The starting design was an 81-residue minibinder that laid its second and third helices, and the loop between them, against a largely helical surface of an archaeal 1-acyl-sn-glycerol-3-phosphate acyltransferase. Nothing was measured in a laboratory: every structure and outcome here was a computational prediction.

Target sequence: MESSKVYKSVCHMSNAYINKYVDISVSGQENLENLDGGIVAINHSRAGERSKDHLLVCSAFGKNIPIHYFVYNGLYKNPALRFVLNKTKQIPVNPGALNSKVNNKCFSLAREYLSRDDCVAIFPEGMSSNINNIERKRYYPGLAKLVIDSPNKPIIPVRVDTNFKDGGNFFIPDYDKASVVIGEPYYFFKDGDNVDNYLLPEVSKKELINITKTIMEEKVYSLESLI

Starting binder: MSSEEIIEFARNPPPERNGESEEEYDMKMFFVVFAQFPDFTDEQFDDMFLHMYKGLYGEDAEFDEELYRKYKDAWQEIKRR

Structure prediction before any mutation:
């Protein structure tokens, strides 16, 4: 289950592709040492579908660390994308629908992957993710739900930044410089907290969004860009 | 499959596997993905083909030169256009 040969081949191709177009500056890779998986919390570097942020993070983490991203379910309509997403064991999700039957299945898959010491990654900002326009950011509740569902797994904060270059398309990025900063993993629930948090009270969607916002603001946006 | 059939598959990939082996389908779909990147060199194609072939058929699998040539010819035709 960890990394399949198909997953490694996709990572190999993705790394060759993204490094052909983008000069990636990476820091904090040492923070991944000795981890038994974790919840990767990542900003979107910019608004728009051409950001390729998941490819940047995959390249920065290296091909020996499997990452299962929450991925908009609509991307599975494209046969080429569906092939890559299925073979790499990504997690389809409908954003904003915390308690839908589809999204309950995605959180079950995420718990399974985390229990196998893989990483599960989420971009909680949706499509409106300009770091310089924090007042307009919308947060999905999914990061907080993952954290509460798997309290013994660390949060791995990751900040991604890109410049802008005209002329990208669905497969060719609209930037040529990027920064990936991997922060220190940390546990949301500390020693002294009730570790039987399988029994935590029901947490409202609004509270989950506020927890997600707090994590992003304190741990992700605070990381300093390399570009 | 001929190189011409591979090219047509890449232009109109079916929504799901239709009777072929999983390995054959996976190789064809990998080619569909790779064909979206016109800036790769022939050497990059060879590296990617070998990496995927070993992933699908095993690290110790005997290399299938005929299969490689069909995909390489299809790739070169796509690049030529």
């Amino acid at each position: 289950m960890e990394s399949s040969k198909v997953y490694k081949s996709v990572c190999h191709m993705s790394n060759a592709y993204i490094n052909k177009y983008v000069d990636i500056s990476v820091s904090g890779q040492e923070n991944l040492e000795n981890l038994d998986g974790g919840i990767v919390a990542i900003n979107h570097s910019r608004a728009g579908e051409r950001s390729k942020d998941h490819l940047l993070v995959c390249s920065a983490f290296g091909k020996n660390i499997p990452i299962h991203y929450f991925v908009y379910n609509g991307l599975y309509k494209n046969p080429a994308l569906r092939f890559v997403l299925n073979k790499t064991k990504q997690i389809p999700v409908n954003p904003g629908a915390l308690n839908s039957k589809v999204n309950n299945k995605c959180f079950s898959l995420a718990r399974e992957y985390l229990s196998r010491d893989d990483c599960v990654a989420i971009f909680p900002e949706g499509m409106s993710s300009n770091i310089n326009n924090i007042e307009r950011k919308r947060y999905y509740p999914g990061l907080a739900k993952l954290v509460i569902d798997s309290p013994n797994k660390p949060i791995i904060p990751v900040r991604v930044d890109t410049n802008f270059k005209d002329g990208g398309n669905f497969f060719i990025p609209d930037y040529d410089k990027a920064s990936v900063v991997i922060g220190e993993p940390y546990y949301f629930f500390k020693d002294g907290d009730n570790v039987d948090n399988y029994l935590l009270p029901e947490v409202s969607k609004k509270e989950l969004i506020n927890i997600t916002k707090t994590i992003m603001e304190e741990k992700v946006y605070s990381l300093e860009s390399l570009i | 499959m001929s190189s011409e059939e591979i090219i047509e598959f890449a232009r109109n990939p079916p929504p799901e596997r239709n009777g072929e082996s999983e390995e054959e389908y996976d190789m064809k779909m990998f080619f569909v993905v790779f064909a979206q990147f016109p800036d790769f060199t022939d050497e990059q194609f060879d590296d990617m083909f070998l990496h995927m072939y070993k992933g699908l058929y095993g690290e110790d699998a005997e290399f299938d030169e005929e299969l490689y040539r069909k995909y390489k010819d299809a790739w070169q035709e796509i690049k030529r256009r």

The binder's Phe30, Val33, Phe34 and Met48 gathered around target Met13, while its loop residues Phe37 and Phe40 shared target Tyr17. Binder Glu22 and Asp26 formed salt bridges with target Lys87. Each mutant was made from, and compared with, the best design so far, called the reference.

## Mutant 1: Phe40 to Val

The Phe40 to Val change was predicted to help binding. The phenylalanine had rested against target Ala16, Tyr17 and Lys20, whereas valine met target Phe171 in a shifted pose. Binder Phe30 gained target Val6, Val10 and Val84, although binder Val33 left Met13 and Val84. The smaller side chain probably let the whole binder settle differently on the hydrophobic surface. This mutant became the reference.

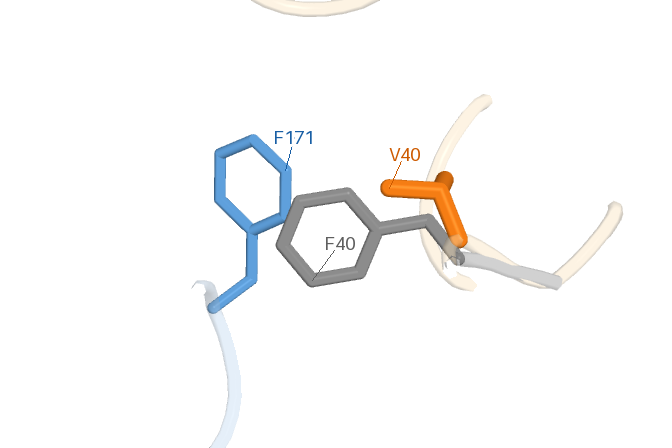
Phe40 to Val beside target Phe171, with the old binder laid onto the new pose, the old side chain gray, the new one orange and the target blue. These views use one predicted model apiece and draw its polar contacts as dashes; a bond that most other predictions lack is treated as absent in the text.

## Mutant 2: Phe37 to Ile

With Phe37 changed to Ile, predicted binding moved sharply downward. In the reference pose, this loop phenylalanine spanned target Phe170 and Phe171. Isoleucine reached only Phe171, and binder Gln44 lost target Ile172, suggesting that hydrophobicity could not replace the reach of a flat ring.

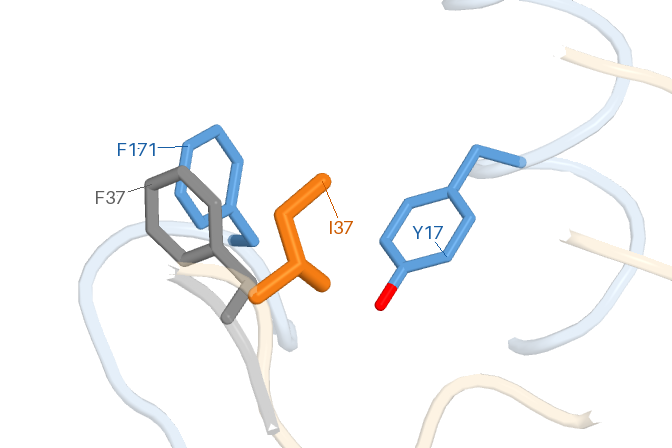
Phe37 to Ile with target Tyr17 and Phe171, the old binder overlaid on the new pose.

## Mutant 3: His51 to Met

His51 to Met was a loss for modelled binding. From the third helix, histidine had touched target His12, Met13 and Ala16. Methionine kept Met13 and Ala16 but gave up His12, against which binder Glu59 also stopped resting. A polar ring may suit this partly polar patch better than a flexible thioether.

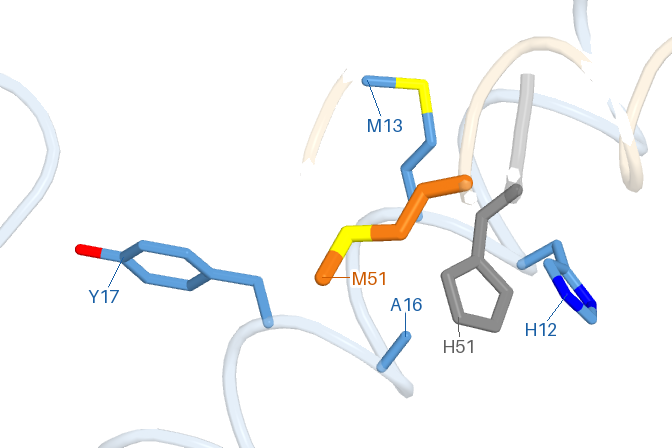
His51 to Met with target His12, Met13, Ala16 and Tyr17.

## Mutant 4: Ser2 to Thr

The Ser2 to Thr substitution was about neutral for predicted binding. Neither small hydroxyl residue made lasting contact with the target from this loop at the binder's amino terminus, and serine was retained.

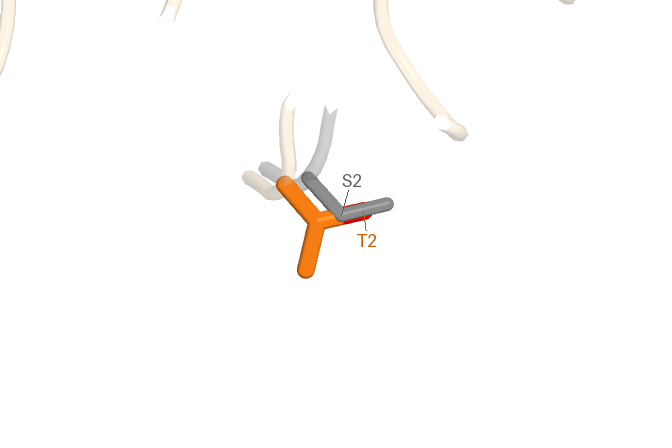
Ser2 to Thr, with no target residue near enough to draw.

## Mutant 5: Glu43 to Tyr

For Glu43 to Tyr, the direction of computed binding was steeply downward. The glutamate, in the third helix, had formed a salt bridge with target Lys20, while uncharged tyrosine found no steady partner. The pose shifted, and binder Phe30 lost target Ser9 and Val84. The charge pair may therefore have helped hold the binder in register.

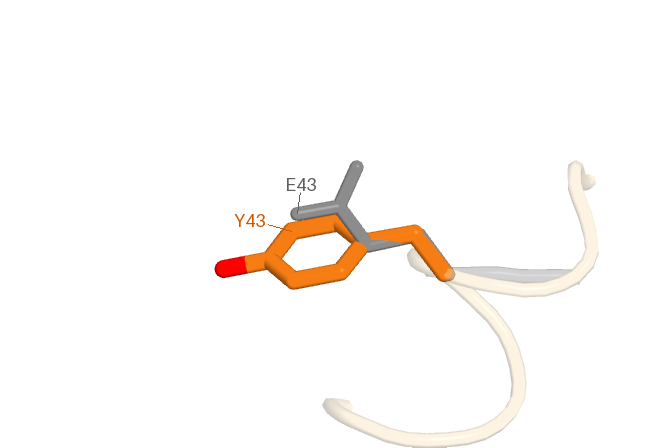
Glu43 to Tyr, the old binder overlaid on the new pose, with no target residue close enough to show.

## Mutant 6: Glu59 to Tyr

Glu59 to Tyr counted as a loss for predicted binding. This loop glutamate had lain against target His12 and hydrogen-bonded to it. Tyrosine made no lasting target contact, so a carboxylate appeared to be the better partner for that histidine.

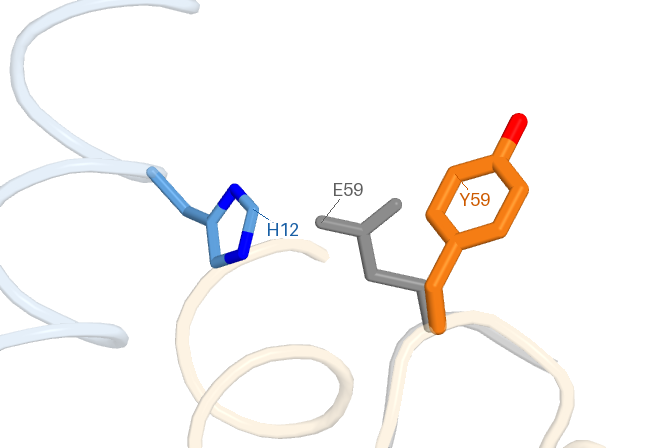
Glu59 to Tyr with target His12.

## Mutant 7: Tyr68 to Phe

The Tyr68 to Phe change helped modelled binding. It removed a hydroxyl from the fourth helix, where neither residue steadily touched the target, so the contacts did not explain the gain. Phe68 joined Val40 in the reference.

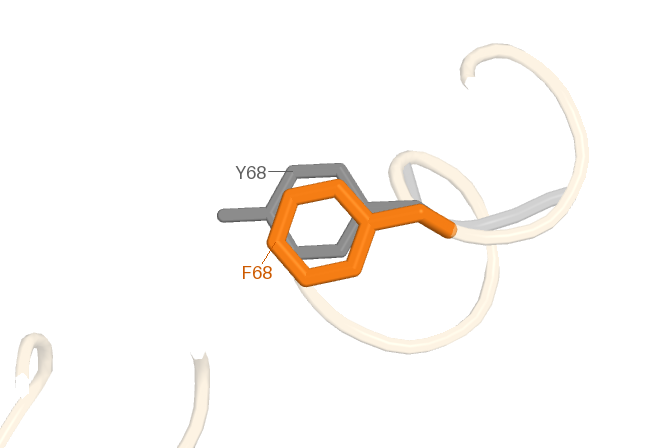
Tyr68 to Phe, with no target residue within drawing range.

## Mutant 8: Phe37 to Ile

Made in the reference carrying Phe68, Phe37 to Ile sent predicted binding downward. Here isoleucine touched both target Phe170 and Phe171, which may explain why the loss was milder than before. Binder Gln44 nevertheless parted from target Ile172 again.

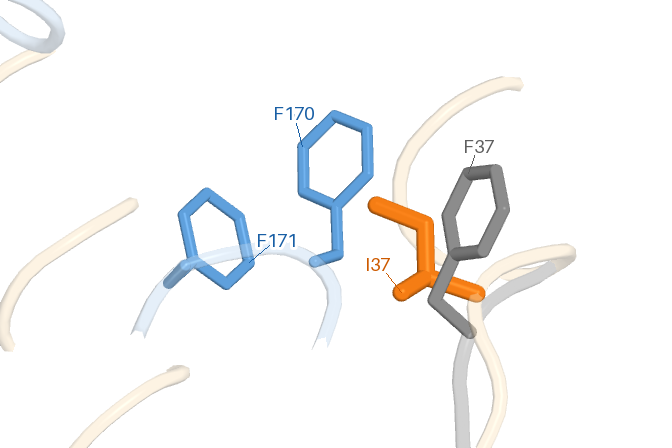
Phe37 to Ile with target Phe170 and Phe171.

## Mutant 9: Phe37 to Val

Phe37 to Val was a large loss for computed binding. Valine kept target Phe171 but was apparently too short to reach Phe170 as well. The disturbance extended beyond the loop, as the salt bridge between binder Glu43 and target Lys20 also disappeared.

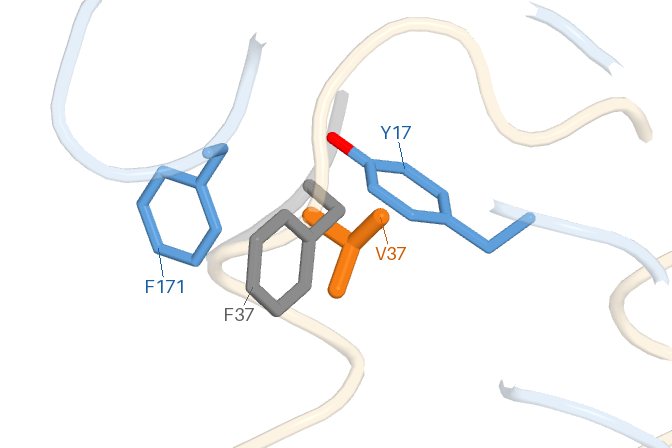
Phe37 to Val with target Tyr17 and Phe171, the old binder overlaid on the new pose.

## Mutant 10: Phe37 to Leu

The Phe37 to Leu change was predicted to hurt binding badly. Leucine held target Phe171 but exchanged Phe170 for Tyr17. The pose shifted, and binder Glu23 lost its salt bridge to target Lys5. Even a sizeable aliphatic residue seemed a poor substitute for a ring among aromatic neighbours.

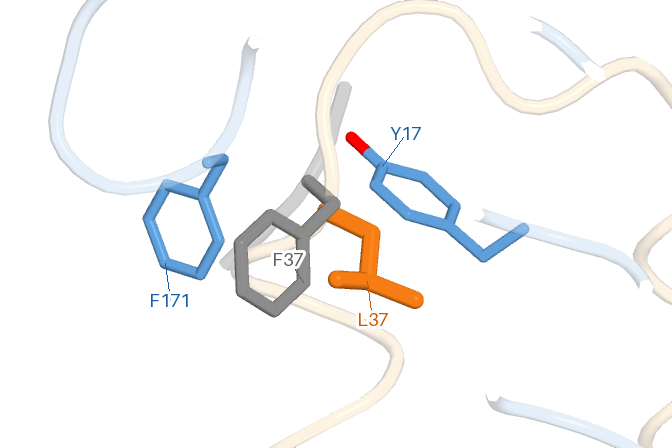
Phe37 to Leu with target Tyr17 and Phe171, the old binder overlaid on the new pose.

## Mutant 11: Asp39 to Asn

With Asp39 changed to Asn, predicted binding moved upward. The loop aspartate had leaned on target Asn169, which asparagine only grazed, but neighbouring binder Val40 gained target Ile172. Removing a charge with little change of shape may have eased the loop toward this hydrophobic patch. Asn39 was carried forward with Val40 and Phe68.

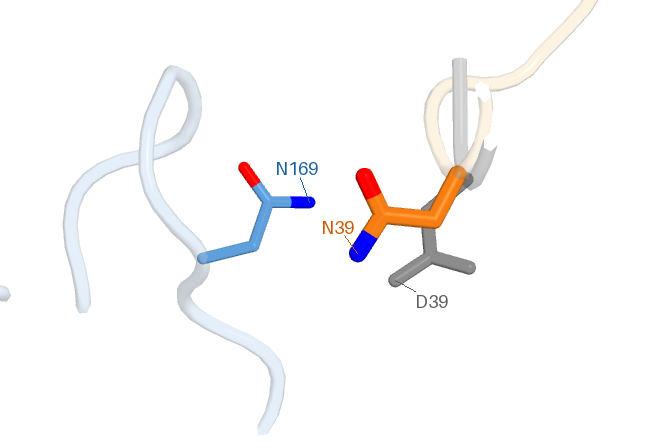
Asp39 to Asn with target Asn169.

## Mutant 12: Met52 to Thr

Met52 to Thr amounted to a heavy loss for modelled binding. The backbone hydrogen bond from this third-helix position to target Ser9 survived, but contact with target Met13 did not. Short, polar threonine probably could not cover that hydrophobic side chain, and its branching may also have suited the helix less well.

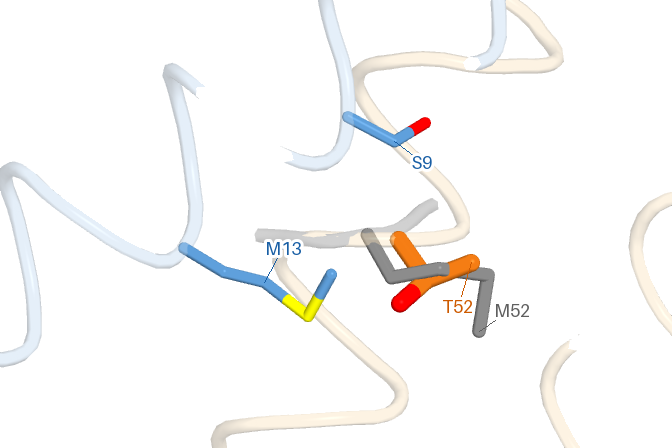
Met52 to Thr with target Ser9 and Met13.

## Mutant 13: Phe37 to Ile

In the reference carrying Asn39, the Phe37 to Ile change greatly hurt predicted binding. Isoleucine kept target Phe171 but lost Phe170, and the recently gained contact between binder Val40 and target Ile172 went too. The altered loop apparently still depended on its phenylalanine.

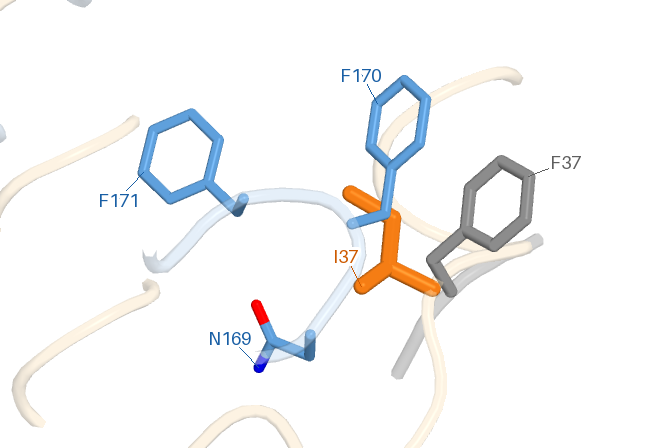
Phe37 to Ile with target Asn169, Phe170 and Phe171.

## Mutant 14: Met29 to Gln

For Met29 to Gln, computed binding turned sharply downward. Both residues lay against target Phe83 from the second helix, but a polar amide was presumably a poorer partner for the ring than a thioether. Binder Val33 and Val40 also lost target Phe171 and Ile172, respectively.

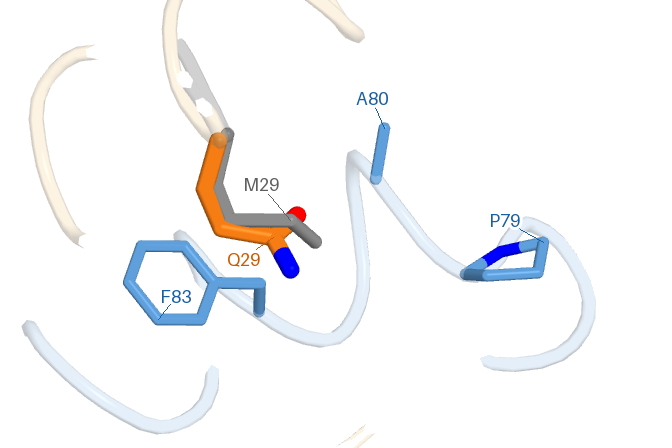
Met29 to Gln with target Pro79, Ala80 and Phe83.

## Mutant 15: Phe34 to Trp

Phe34 to Trp was a loss for predicted binding. Both side chains reached target Met13 and Phe171 from the second helix, so the contacts offered no explanation. The larger indole may simply have fitted the space less comfortably.

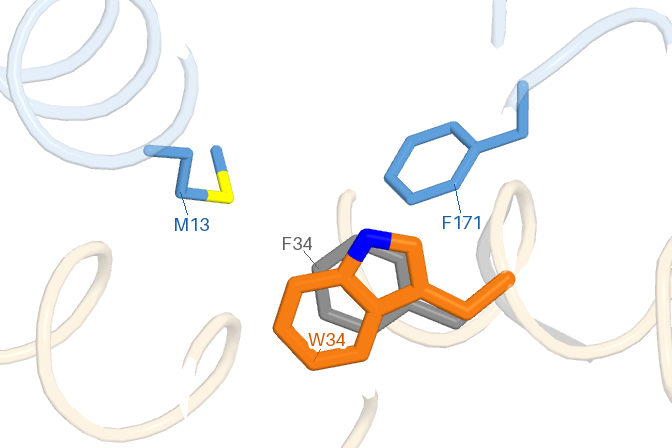
Phe34 to Trp with target Met13 and Phe171.

## Mutant 16: Phe34 to Leu

The Phe34 to Leu substitution severely hurt modelled binding. Leucine retained target Phe171 but no longer met Met13, and binder Val40 lost target Ile172. Together with the milder cost of tryptophan, this suggested that the position needed a ring able to bridge Met13 and Phe171.

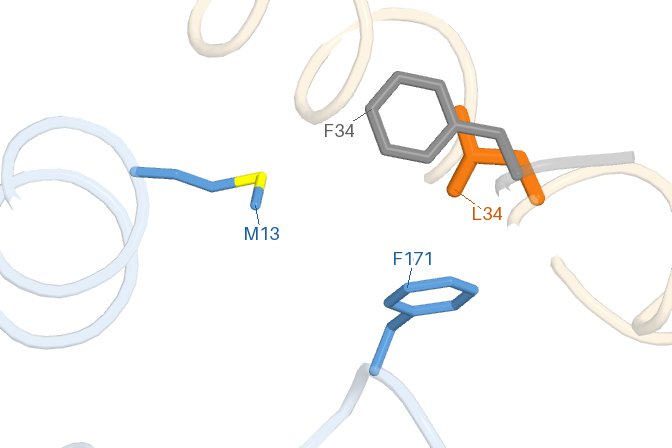
Phe34 to Leu with target Met13 and Phe171.

## Mutant 17: Phe37 to Lys

Phe37 to Lys drove predicted binding far downward. Lysine touched target Phe170 but not Phe171, and binder Val40 came away from target Ile172. A slender, charged chain probably covered the paired aromatic rings poorly.

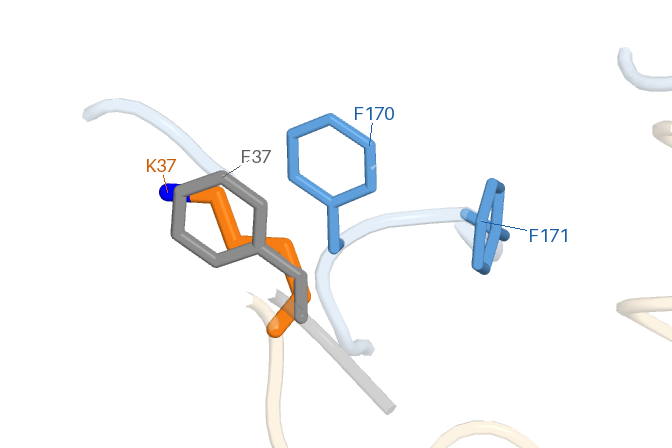
Phe37 to Lys with target Phe170 and Phe171.

## Mutant 18: Phe37 to Glu

Phe37 to Glu registered as a loss for computed binding. Glutamate lay against target Asn169, Phe170 and Phe171 and hydrogen-bonded to the backbone of Phe170, while binder Val40 lost target Ile172. Keeping both rings engaged may have limited the damage relative to lysine, but the new bond apparently did not repay the cost of placing a charge among them.

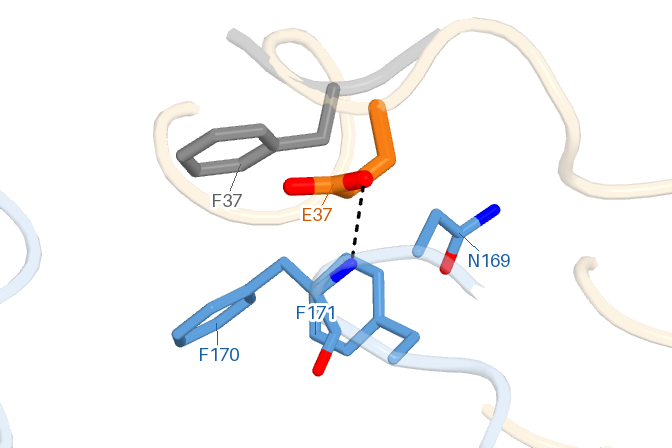
Phe37 to Glu with target Asn169, Phe170 and Phe171.

## The resulting design

The best design was mutant 11, which combined Phe40 to Val, Tyr68 to Phe and Asp39 to Asn. Its predicted binding was far better than that of the starting design, and its interface was modelled with confidence.

Final binder: MSSEEIIEFARNPPPERNGESEEEYDMKMFFVVFAQFPNVTDEQFDDMFLHMYKGLYGEDAEFDEELFRKYKDAWQEIKRR

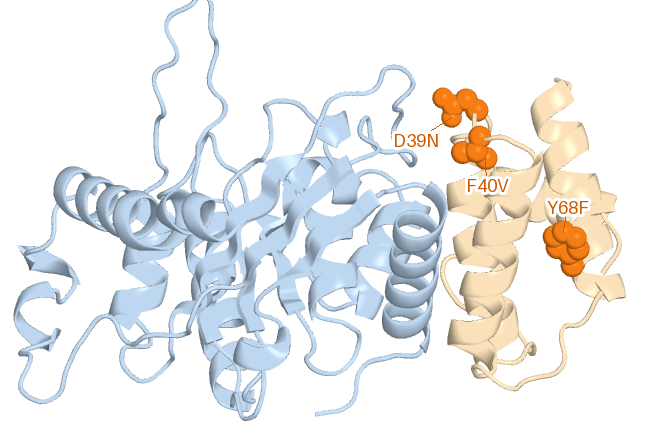
The whole final complex, with the target pale blue, the binder pale orange and the substituted Asn39, Val40 and Phe68 side chains as orange spheres.

## What the target wanted from a binder

The predictions favored a hydrophobic core around target Met13, Phe170 and Phe171. Phenylalanine was preferred at binder position 37, where it spanned both target rings, and at 34, where it linked Met13 to Phe171. Methionine suited position 52 against target Met13 and position 29 against target Phe83. Binder Phe30 also made broad contact, although it was never varied. In the binder's loop, compact valine was favored at 40 and neutral asparagine at 39. Away from the interface, phenylalanine was favored at 68 for no evident reason.

Around that core, the predictions favored matched polar partners: binder Glu43 for target Lys20, and binder His51 and Glu59 for target His12. They argued against aliphatic or charged residues at 37, leucine or tryptophan at 34, polar replacements for the methionines at 29 and 52, methionine at 51, and tyrosine in place of the glutamates at 43 and 59.